# Nanobody variants against a T5 Orf172 domain protein

The target was a bacteriophage T5 Orf172 DNA-binding domain-containing protein from Gammaproteobacteria.

Target sequence: MAGKSPKGPGYIYIFVNETNPNEVKIGLSINPVARRKQLHSTGTAKPMYIHSVWEVPNMKEAETIAHEVMKGHRVNPKREFFHLVPEEAALDLETPHQHFGGHDLADEYIYTIAGLIEDAWEYCDIDYTQVKGNTYY

Starting nanobody, numbered sequentially along the chain: EVQLVESGGGLVQPGGSLTLSCAASGFTFDNYRLAWYRQAPGKKRELVAGVYIFGITLYMDSVKGRFTISRDNAKNSVYLQMNSLRAEDTAVYYCAAIYTKDSNERYWGQGTLVTVSS

Computed backbone of the complex, before any changes:
């Protein structure tokens, strides 16, 4: 599932469940596009899209910190899936949010989570670069 | 033209308080997370506190319970309330704005000096 050496350079990603925007996967890969396709093709496949990607010099170190930031949001302690909000509030994620660039509420929450992860990496002196789509597509 | 202008720094005794302010212009303030960084002499700049959309906040461990970050989107401003100041809080404090969708887009103020000394 992971790349050859998770302690080496590669990417951290946030994937979003296409049919349940409250559910995201935060993981590592040397090729996020291939990882997405791999997840999509499993027997319990969840249709996911790539939301955020960062290039990092040490994938496992960066992933560990990202998972620590999100530990209270973890769906299952053995899986790398997280909920943005408690289940009873999930329907509200698709309600248009006032004037945060015109995005729905789920998108704003995911960018907030992304910023929290980035600032945790900075606090831990971890280098990262947010990757634009044309670099890994 | 993007501008971030810090104010409120100064000399204060240990145990004292200061409020730092940062006024922003030239960008859509609501689309940015705001942060305060500091840099002490001979040290690298470090994140002190961040405030995100929805009012979520982050603090470095050494300032938790003493510092409070807040933002006022109507005034395009971010604040840092610093209480129970210590000598180790002496630094130049910088306001930063980071675009929520692309963290490579960042803006910095020129800094305001805080000196905590008897």
């Amino acid at each position: 599932m992971a790349g050859k050496s998770p302690k080496g350079p590669g990417y951290i990603y946030i994937f979003v469940n296409e049919t349940n925007p409250n559910e995201v996967k935060i993981g590592l890969s040397i090729n996020p596009v291939a990882r997405r396709k791999q997840l999509h093709s499993t027997g319990t496949a969840k249709p996911m899209y790539i939301h955020s990607v960062w290039e990092v010099p040490n994938m496992k170190e960066a992933e560990t910190i990202a998972h620590e930031v999100m530990k209270g949001h973890r769906v299952n302690p053995k899986r790398e899936f997280f909920h943005l909000v408690p289940e009873e509030a999930a329907l509200d994620l698709e309600t248009p949010h006032q004037h945060f660039g015109g995005h729905d509420l789920a998108d704003e929450y995911i960018y907030t989570i992304a910023g929290l992860i980035e600032d945790a990496w900075e606090y831990c002196d971890i280098d990262y670069t947010q990757v634009k789509g044309n670099t890994y597509y | 033209e993007v501008q971030l202008v810090e104010s409120g720094g100064g000399l204060v005794q240990p145990g004292g308080s200061l409020t730092l302010s940062c006024a922003a212009s030239g960008f859509t303030f609501d689309n940015y997370r705001l942060a305060w960084y500091r840099q002490a002499p001979g040290k690298k700049r470090e994140l002190v506190a961040g405030v995100y959309i929805f009012g979520i906040t982050l603090y470095m461990d050494s300032v938790k319970g003493r510092f409070t970050i807040s933002r006022d989107n109507a005034k395009n401003s971010v604040y840092l309330q610093m209480n129970s100041l210590r000598a180790e809080d002496t630094a130049v404090y910088y306001c930063a704005a980071i675009y929520t969708k692309d963290s490579n887009e960042r803006y910095w103020g020129q800094g305001t000096l805080v000196t905590v000394s008897s």

All structures and binding changes here were computational predictions, not laboratory observations.

## CDR2, its neighbours and the target's helical face

The first variant was I53S+K101W. In the starting binder, Ile53 in CDR2 rested against target Glu108, while Lys101 in CDR3 touched target Tyr111 and hydrogen-bonded to His103. The pair was a predicted gain for binding and became the template, the design on which further edits were made. Ser53 hydrogen-bonded to target Glu108, and Trp101 lay against His103, Glu108 and Tyr111. A small polar residue may have suited the acidic neighbour better than isoleucine, but neither edit was tested alone.

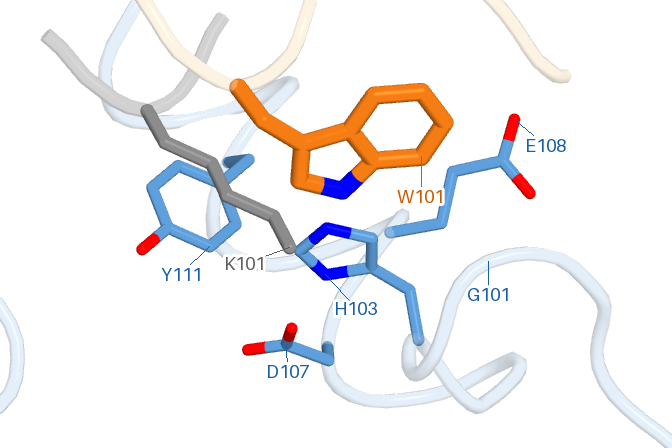
K101W, with the old side chain gray, the new one orange, and target residues including His103, Glu108 and Tyr111 blue. The close-ups each come from a single predicted structure, whose polar contacts are dashed; the description keeps to bonds found in a majority of the models.

Y52I+T100V replaced CDR2's Tyr52, which contacted target Thr112 and Leu116 and hydrogen-bonded to Asp119, and CDR3's Thr100, which grazed target Tyr111 and Thr112. With these edits in the template, predicted binding was greatly weakened. No reliable pose emerged, so losing the tyrosine's contacts was only a plausible cause.

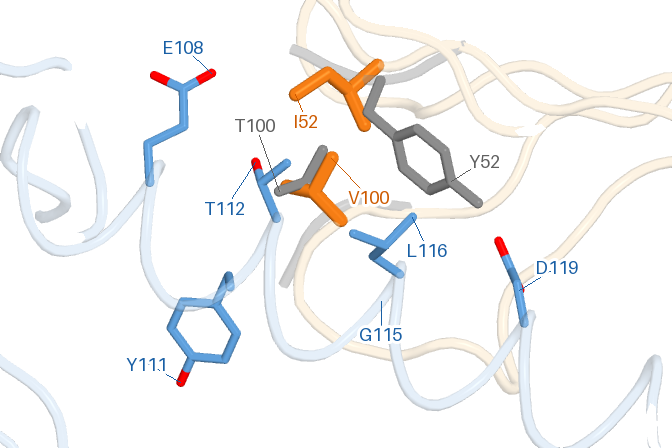
Y52I+T100V overlaid on the template's pose, near target Tyr111, Thr112, Leu116 and Asp119.

R33K changed a CDR1 arginine that lay over target Gly115 and formed salt bridges with Glu118 and Asp119. The binder carrying it fell far below the template in predicted binding and could not be placed with confidence. Positive charge alone was apparently insufficient, perhaps because arginine's broad guanidinium group spans two carboxylates more easily than lysine's single amine.

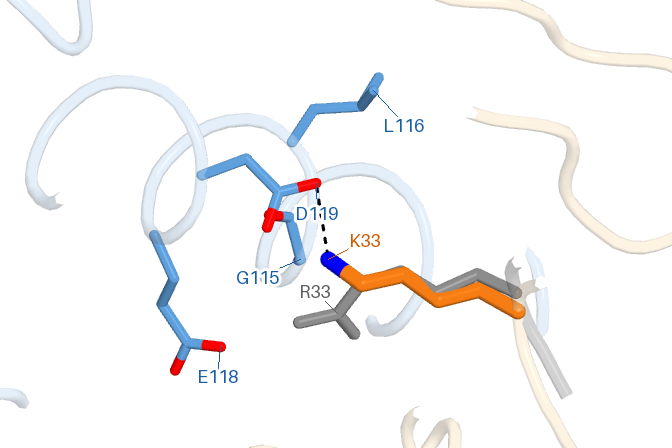
R33K beside target Gly115, Glu118 and Asp119.

F54L removed a CDR2 ring that sat against target Leu105, Glu108 and Tyr109. It was a predicted loss for binding. Leu54 kept the latter two contacts but missed Leu105, and binder Trp101 lost touch with target Glu108. The smaller side chain probably covered this patch less fully.

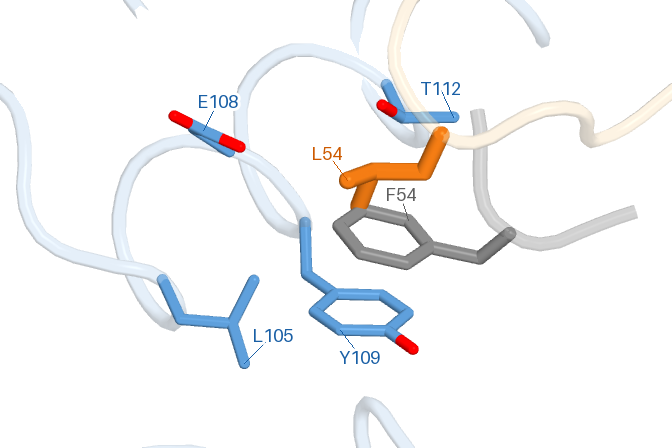
F54L beside target Leu105, Glu108 and Tyr109.

Y52A+T100V trimmed the tyrosine lying across target Thr112, Leu116 and Asp119 to a methyl group and replaced the threonine near Tyr111. Modelled binding weakened sharply. Ala52 reached only target Thr112, Val100 met Glu108, and the binder shifted. Despite some new contacts, its Arg33, Ser53 and Phe54 lost their links to target Glu118, Glu108 and Leu105, respectively. The tyrosine may have helped hold the whole interface in register.

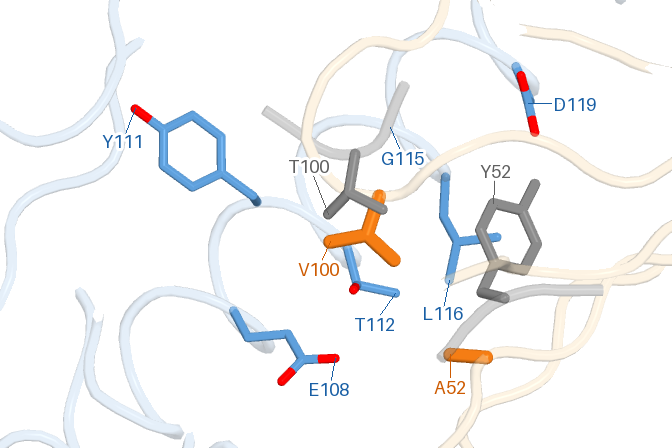
Y52A+T100V among target Glu108, Thr112, Leu116 and Asp119.

F54M+S103I exchanged the ring on target Leu105, Glu108 and Tyr109, together with a CDR3 serine hydrogen-bonded to target Glu118. This variant was predicted to underperform the template by a wide margin. Its pose was uncertain, and the missing ring, the missing hydroxyl or both could have been responsible.

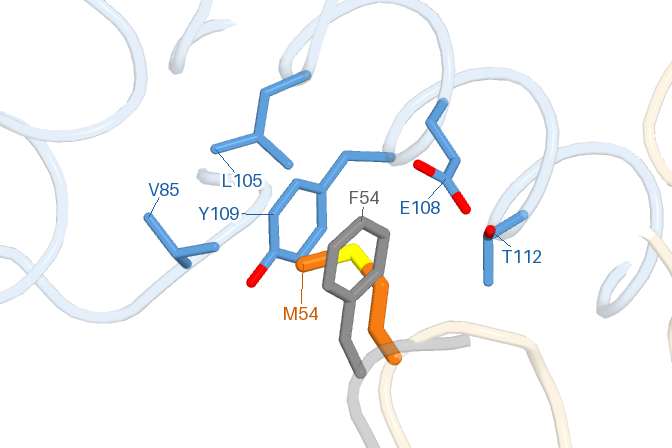
F54M overlaid on the template's pose, near target Leu105, Glu108 and Tyr109.

S53D+L58F altered two CDR2 residues: Ser53, bonded to target Glu108, and Leu58, which leaned on target Leu116 and Asp119. The pair was a large predicted loss, with no dependable structure. Aspartate might have been repelled by Glu108, or phenylalanine might have crowded the helix.

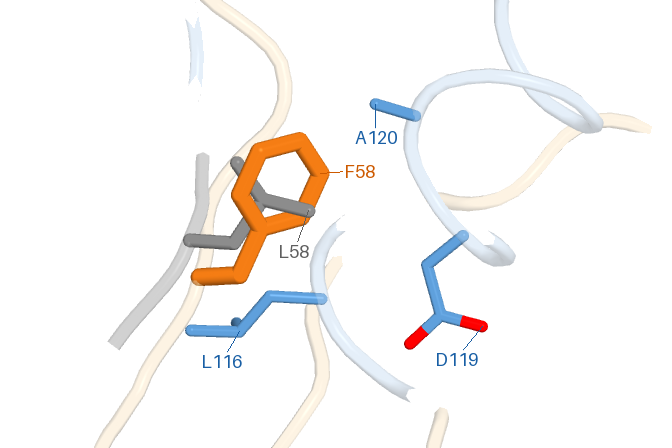
L58F beside target Leu116, Asp119 and Ala120.

Y52N+W101Y replaced the tyrosine on target Thr112, Leu116 and Asp119 and the tryptophan on target His103, Glu108 and Tyr111. When both edits entered the template, computed binding weakened. Asn52 only brushed Thr112. Tyr101 kept the tryptophan's partners and gained a hydrogen bond to target Glu108, while binder Ser53 lost its own. The added CDR3 contacts seemingly did not make up for what CDR2 gave away.

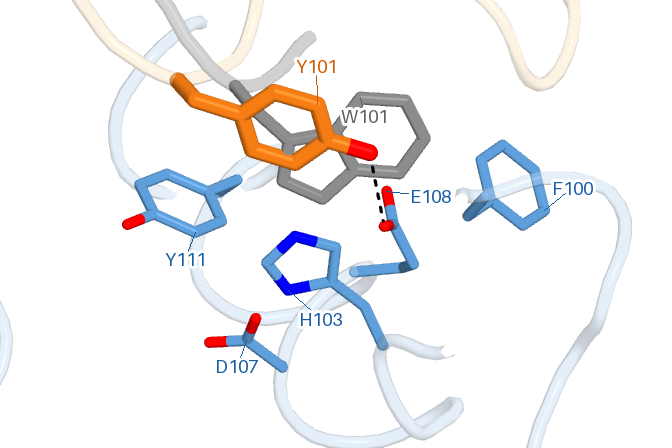
W101Y beside target His103, Glu108 and Tyr111.

## CDR3 and the contacts around target Asp119

N104Y enlarged a CDR3 residue that scarcely reached target Lys132. The resulting binder trailed the template in predicted binding. Tyr104 gained a hydrogen bond to the backbone of target Gln130, so the contacts did not explain the drop.

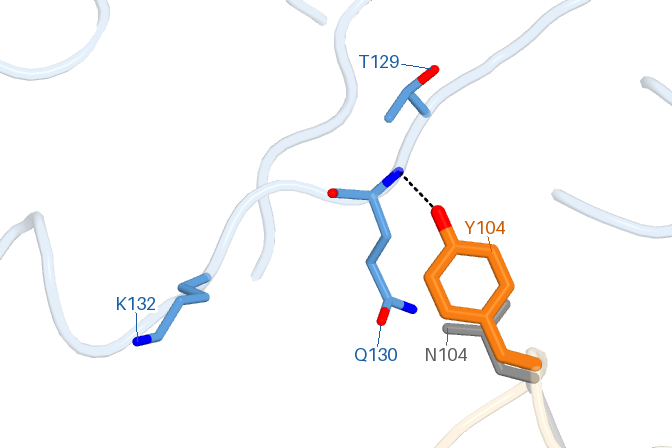
N104Y beside target Thr129, Gln130 and Lys132.

R33H+F54Y changed the arginine bridging target Glu118 and Asp119 and added a hydroxyl to the ring on target Leu105, Glu108 and Tyr109. It was a heavy loss for modelled binding and left the pose unresolved. Histidine, being shorter and mostly neutral, was unlikely to keep both salt bridges, although Tyr54 may also have contributed.

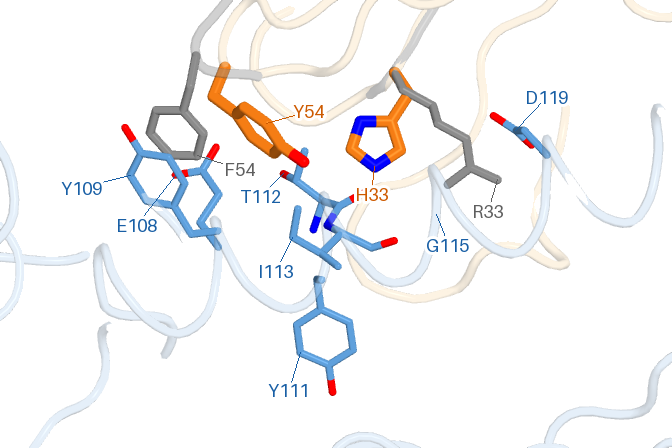
R33H+F54Y overlaid on the template's pose, near target Glu108, Tyr109, Gly115 and Asp119.

Y52L changed only the tyrosine contacting target Thr112, Leu116 and Asp119. Once it was introduced, predicted binding fell steeply, and no trustworthy pose remained. This single edit suggested that hydrophobicity was not enough here, since leucine offers neither a flat ring nor a hydroxyl for Asp119.

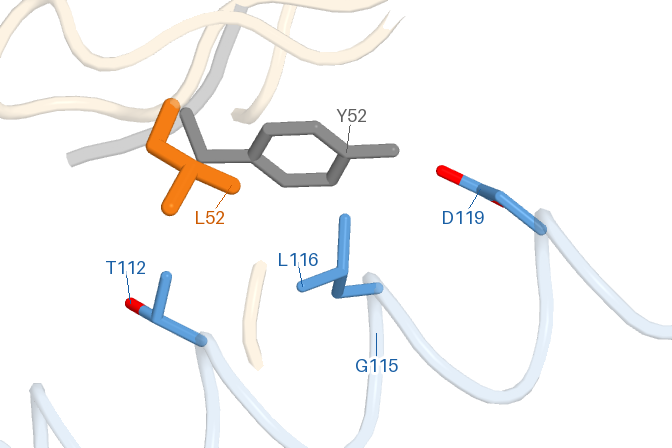
Y52L overlaid on the template's pose, near target Thr112, Leu116 and Asp119.

T100A+W101K shortened the threonine grazing target Tyr111 and Thr112 and restored lysine in place of the tryptophan on His103, Glu108 and Tyr111. This binder outperformed the template in predicted binding and replaced it. Ala100 lightly touched target Tyr111, and Lys101 rested against it. Elsewhere, binder Ser103 gained hydrogen bonds to target Gln130, and binder Tyr52 met target Gly115. Less bulk may have let CDR3 settle better, though the edits' effects could not be separated.

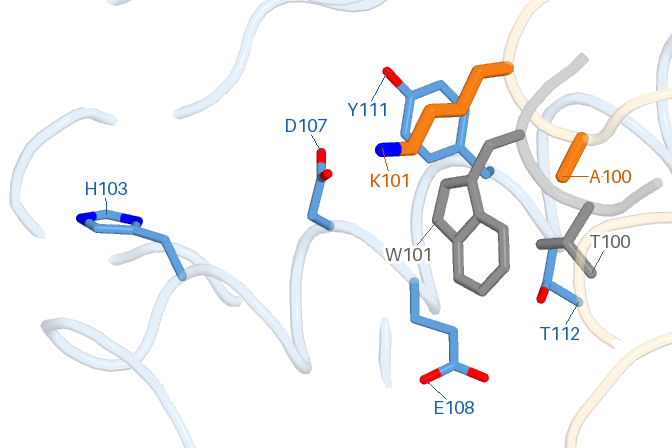
T100A+W101K beside target His103, Glu108, Tyr111 and Thr112.

## The CDR2 turn and the flanks of the interface

S53G removed the CDR2 hydroxyl bonded to target Glu108. It was a predicted gain and was carried forward as the new template. The Gly53 backbone hydrogen-bonded to target Thr112, while Asp30 in CDR1 gained bonds to target His99 and the Phe100 backbone. Glycine's small size and backbone freedom probably allowed a closer fit, worth more than the serine's bond.

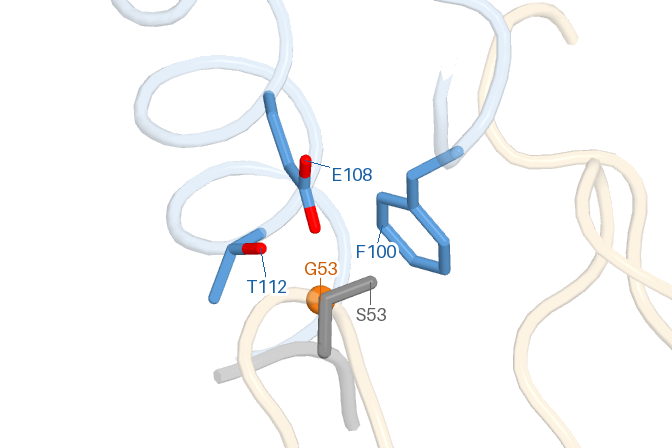
S53G beside target Phe100, Glu108 and Thr112.

I56P+N104R replaced CDR2's Ile56, which sat on target Thr112 and Leu116, and CDR3's Asn104, by then bonded to the target's Gln130 backbone. Adding the pair greatly weakened predicted binding. Pro56 kept both contacts, but Arg104 lay near the like-charged target Lys132, and binder Asp30, Asn31 and Gly53 each lost a hydrogen bond. Charge repulsion and a proline-constrained loop were both plausible causes.

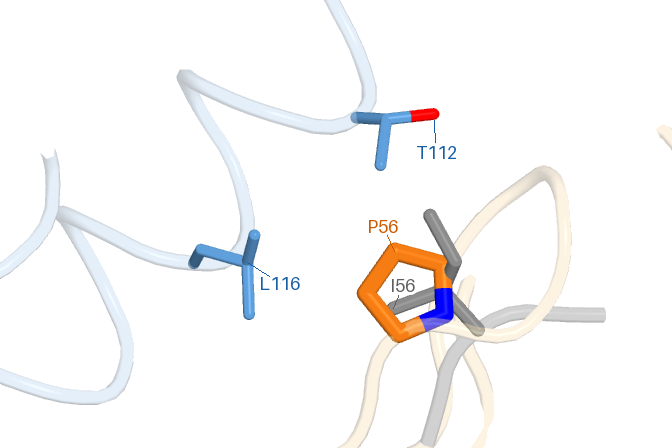
I56P beside target Thr112 and Leu116.

S103K lengthened the CDR3 serine that hydrogen-bonded to target Glu118 and Gln130. The binder carrying it was predicted to bind far less well than the template. Lys103 lay against target Glu118 and Tyr128 without forming a salt bridge, and binder Asp30 lost contacts with target His99 and Phe100. The site seemed to need a compact hydrogen-bonding group more than an opposite charge.

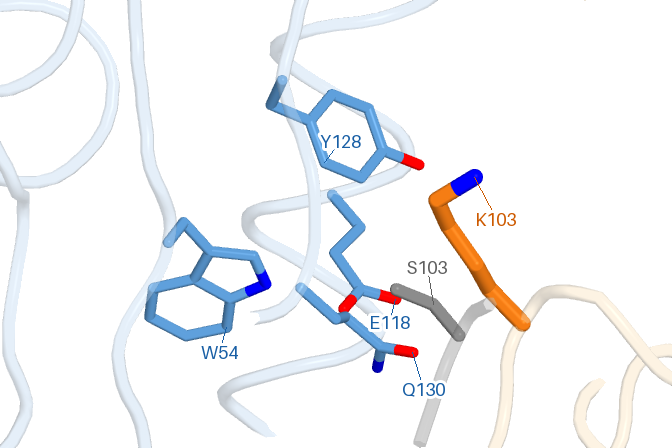
S103K among target Trp54, Glu118, Tyr128 and Gln130.

Y52L+D102E swapped the tyrosine on target Gly115, Leu116 and Asp119 and extended the CDR3 aspartate salt-bridged to target Lys132. It was a major predicted loss, without a credible pose. Y52L alone had been very costly in an earlier template, so this said little about Glu102.

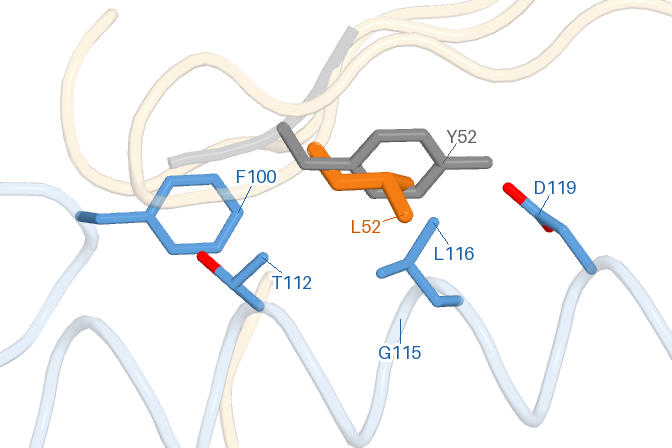
Y52L overlaid on the template's pose, near target Gly115, Leu116 and Asp119.

D30N+Y52M neutralized the CDR1 aspartate bonded to target His99 and Phe100 and put a flexible chain in place of the ring on Gly115, Leu116 and Asp119. With both edits, computed binding was much weaker and the binder's placement uncertain. That fitted the other Tyr52 replacements, leaving Asn30's share unknown.

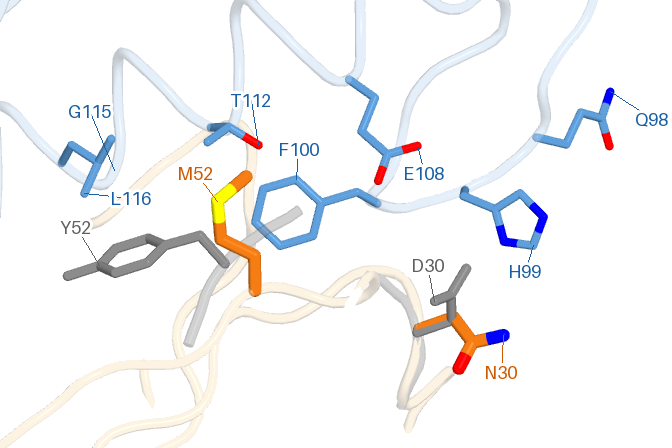
D30N+Y52M overlaid on the template's pose, near target His99, Phe100, Gly115 and Leu116.

## The whole interface

The best design overall was the template produced by S53G. It differed from the start by I53G+T100A and was predicted to bind far better.

Final sequence: EVQLVESGGGLVQPGGSLTLSCAASGFTFDNYRLAWYRQAPGKKRELVAGVYGFGITLYMDSVKGRFTISRDNAKNSVYLQMNSLRAEDTAVYYCAAIYAKDSNERYWGQGTLVTVSS

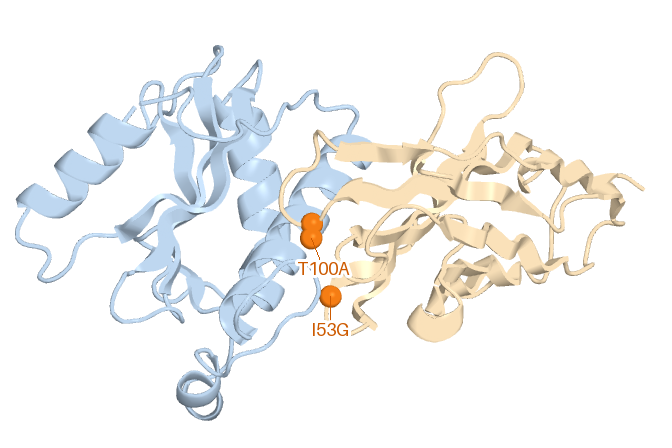
The final complex, with the target pale blue, the binder pale orange and the changed positions, I53G+T100A, as orange spheres.

The predictions favored a binder anchored on the target's helical face by Arg33, bridging target Glu118 and Asp119, and Tyr52, covering target Leu116 and bonding to Asp119. They preferred phenylalanine at binder position 54 against target Leu105 and Tyr109, glycine at 53, and a small polar serine at 103 between target Glu118 and Gln130. Binder Ala100 and Lys101 were favored as a pair, and Asn104 was best left alone. Salt bridges from binder Lys44, Asp102 and Arg106 to target Asp125, Lys132 and Glu122, respectively, added to the modelled interface but were not tested individually.

The predictions argued against replacing binder Arg33 or Tyr52, even with residues of similar charge or hydrophobicity, and against bulk at 103 or 104. Aspartate at 53, proline at 56 and phenylalanine at 58 also looked risky, though each was seen only alongside another edit.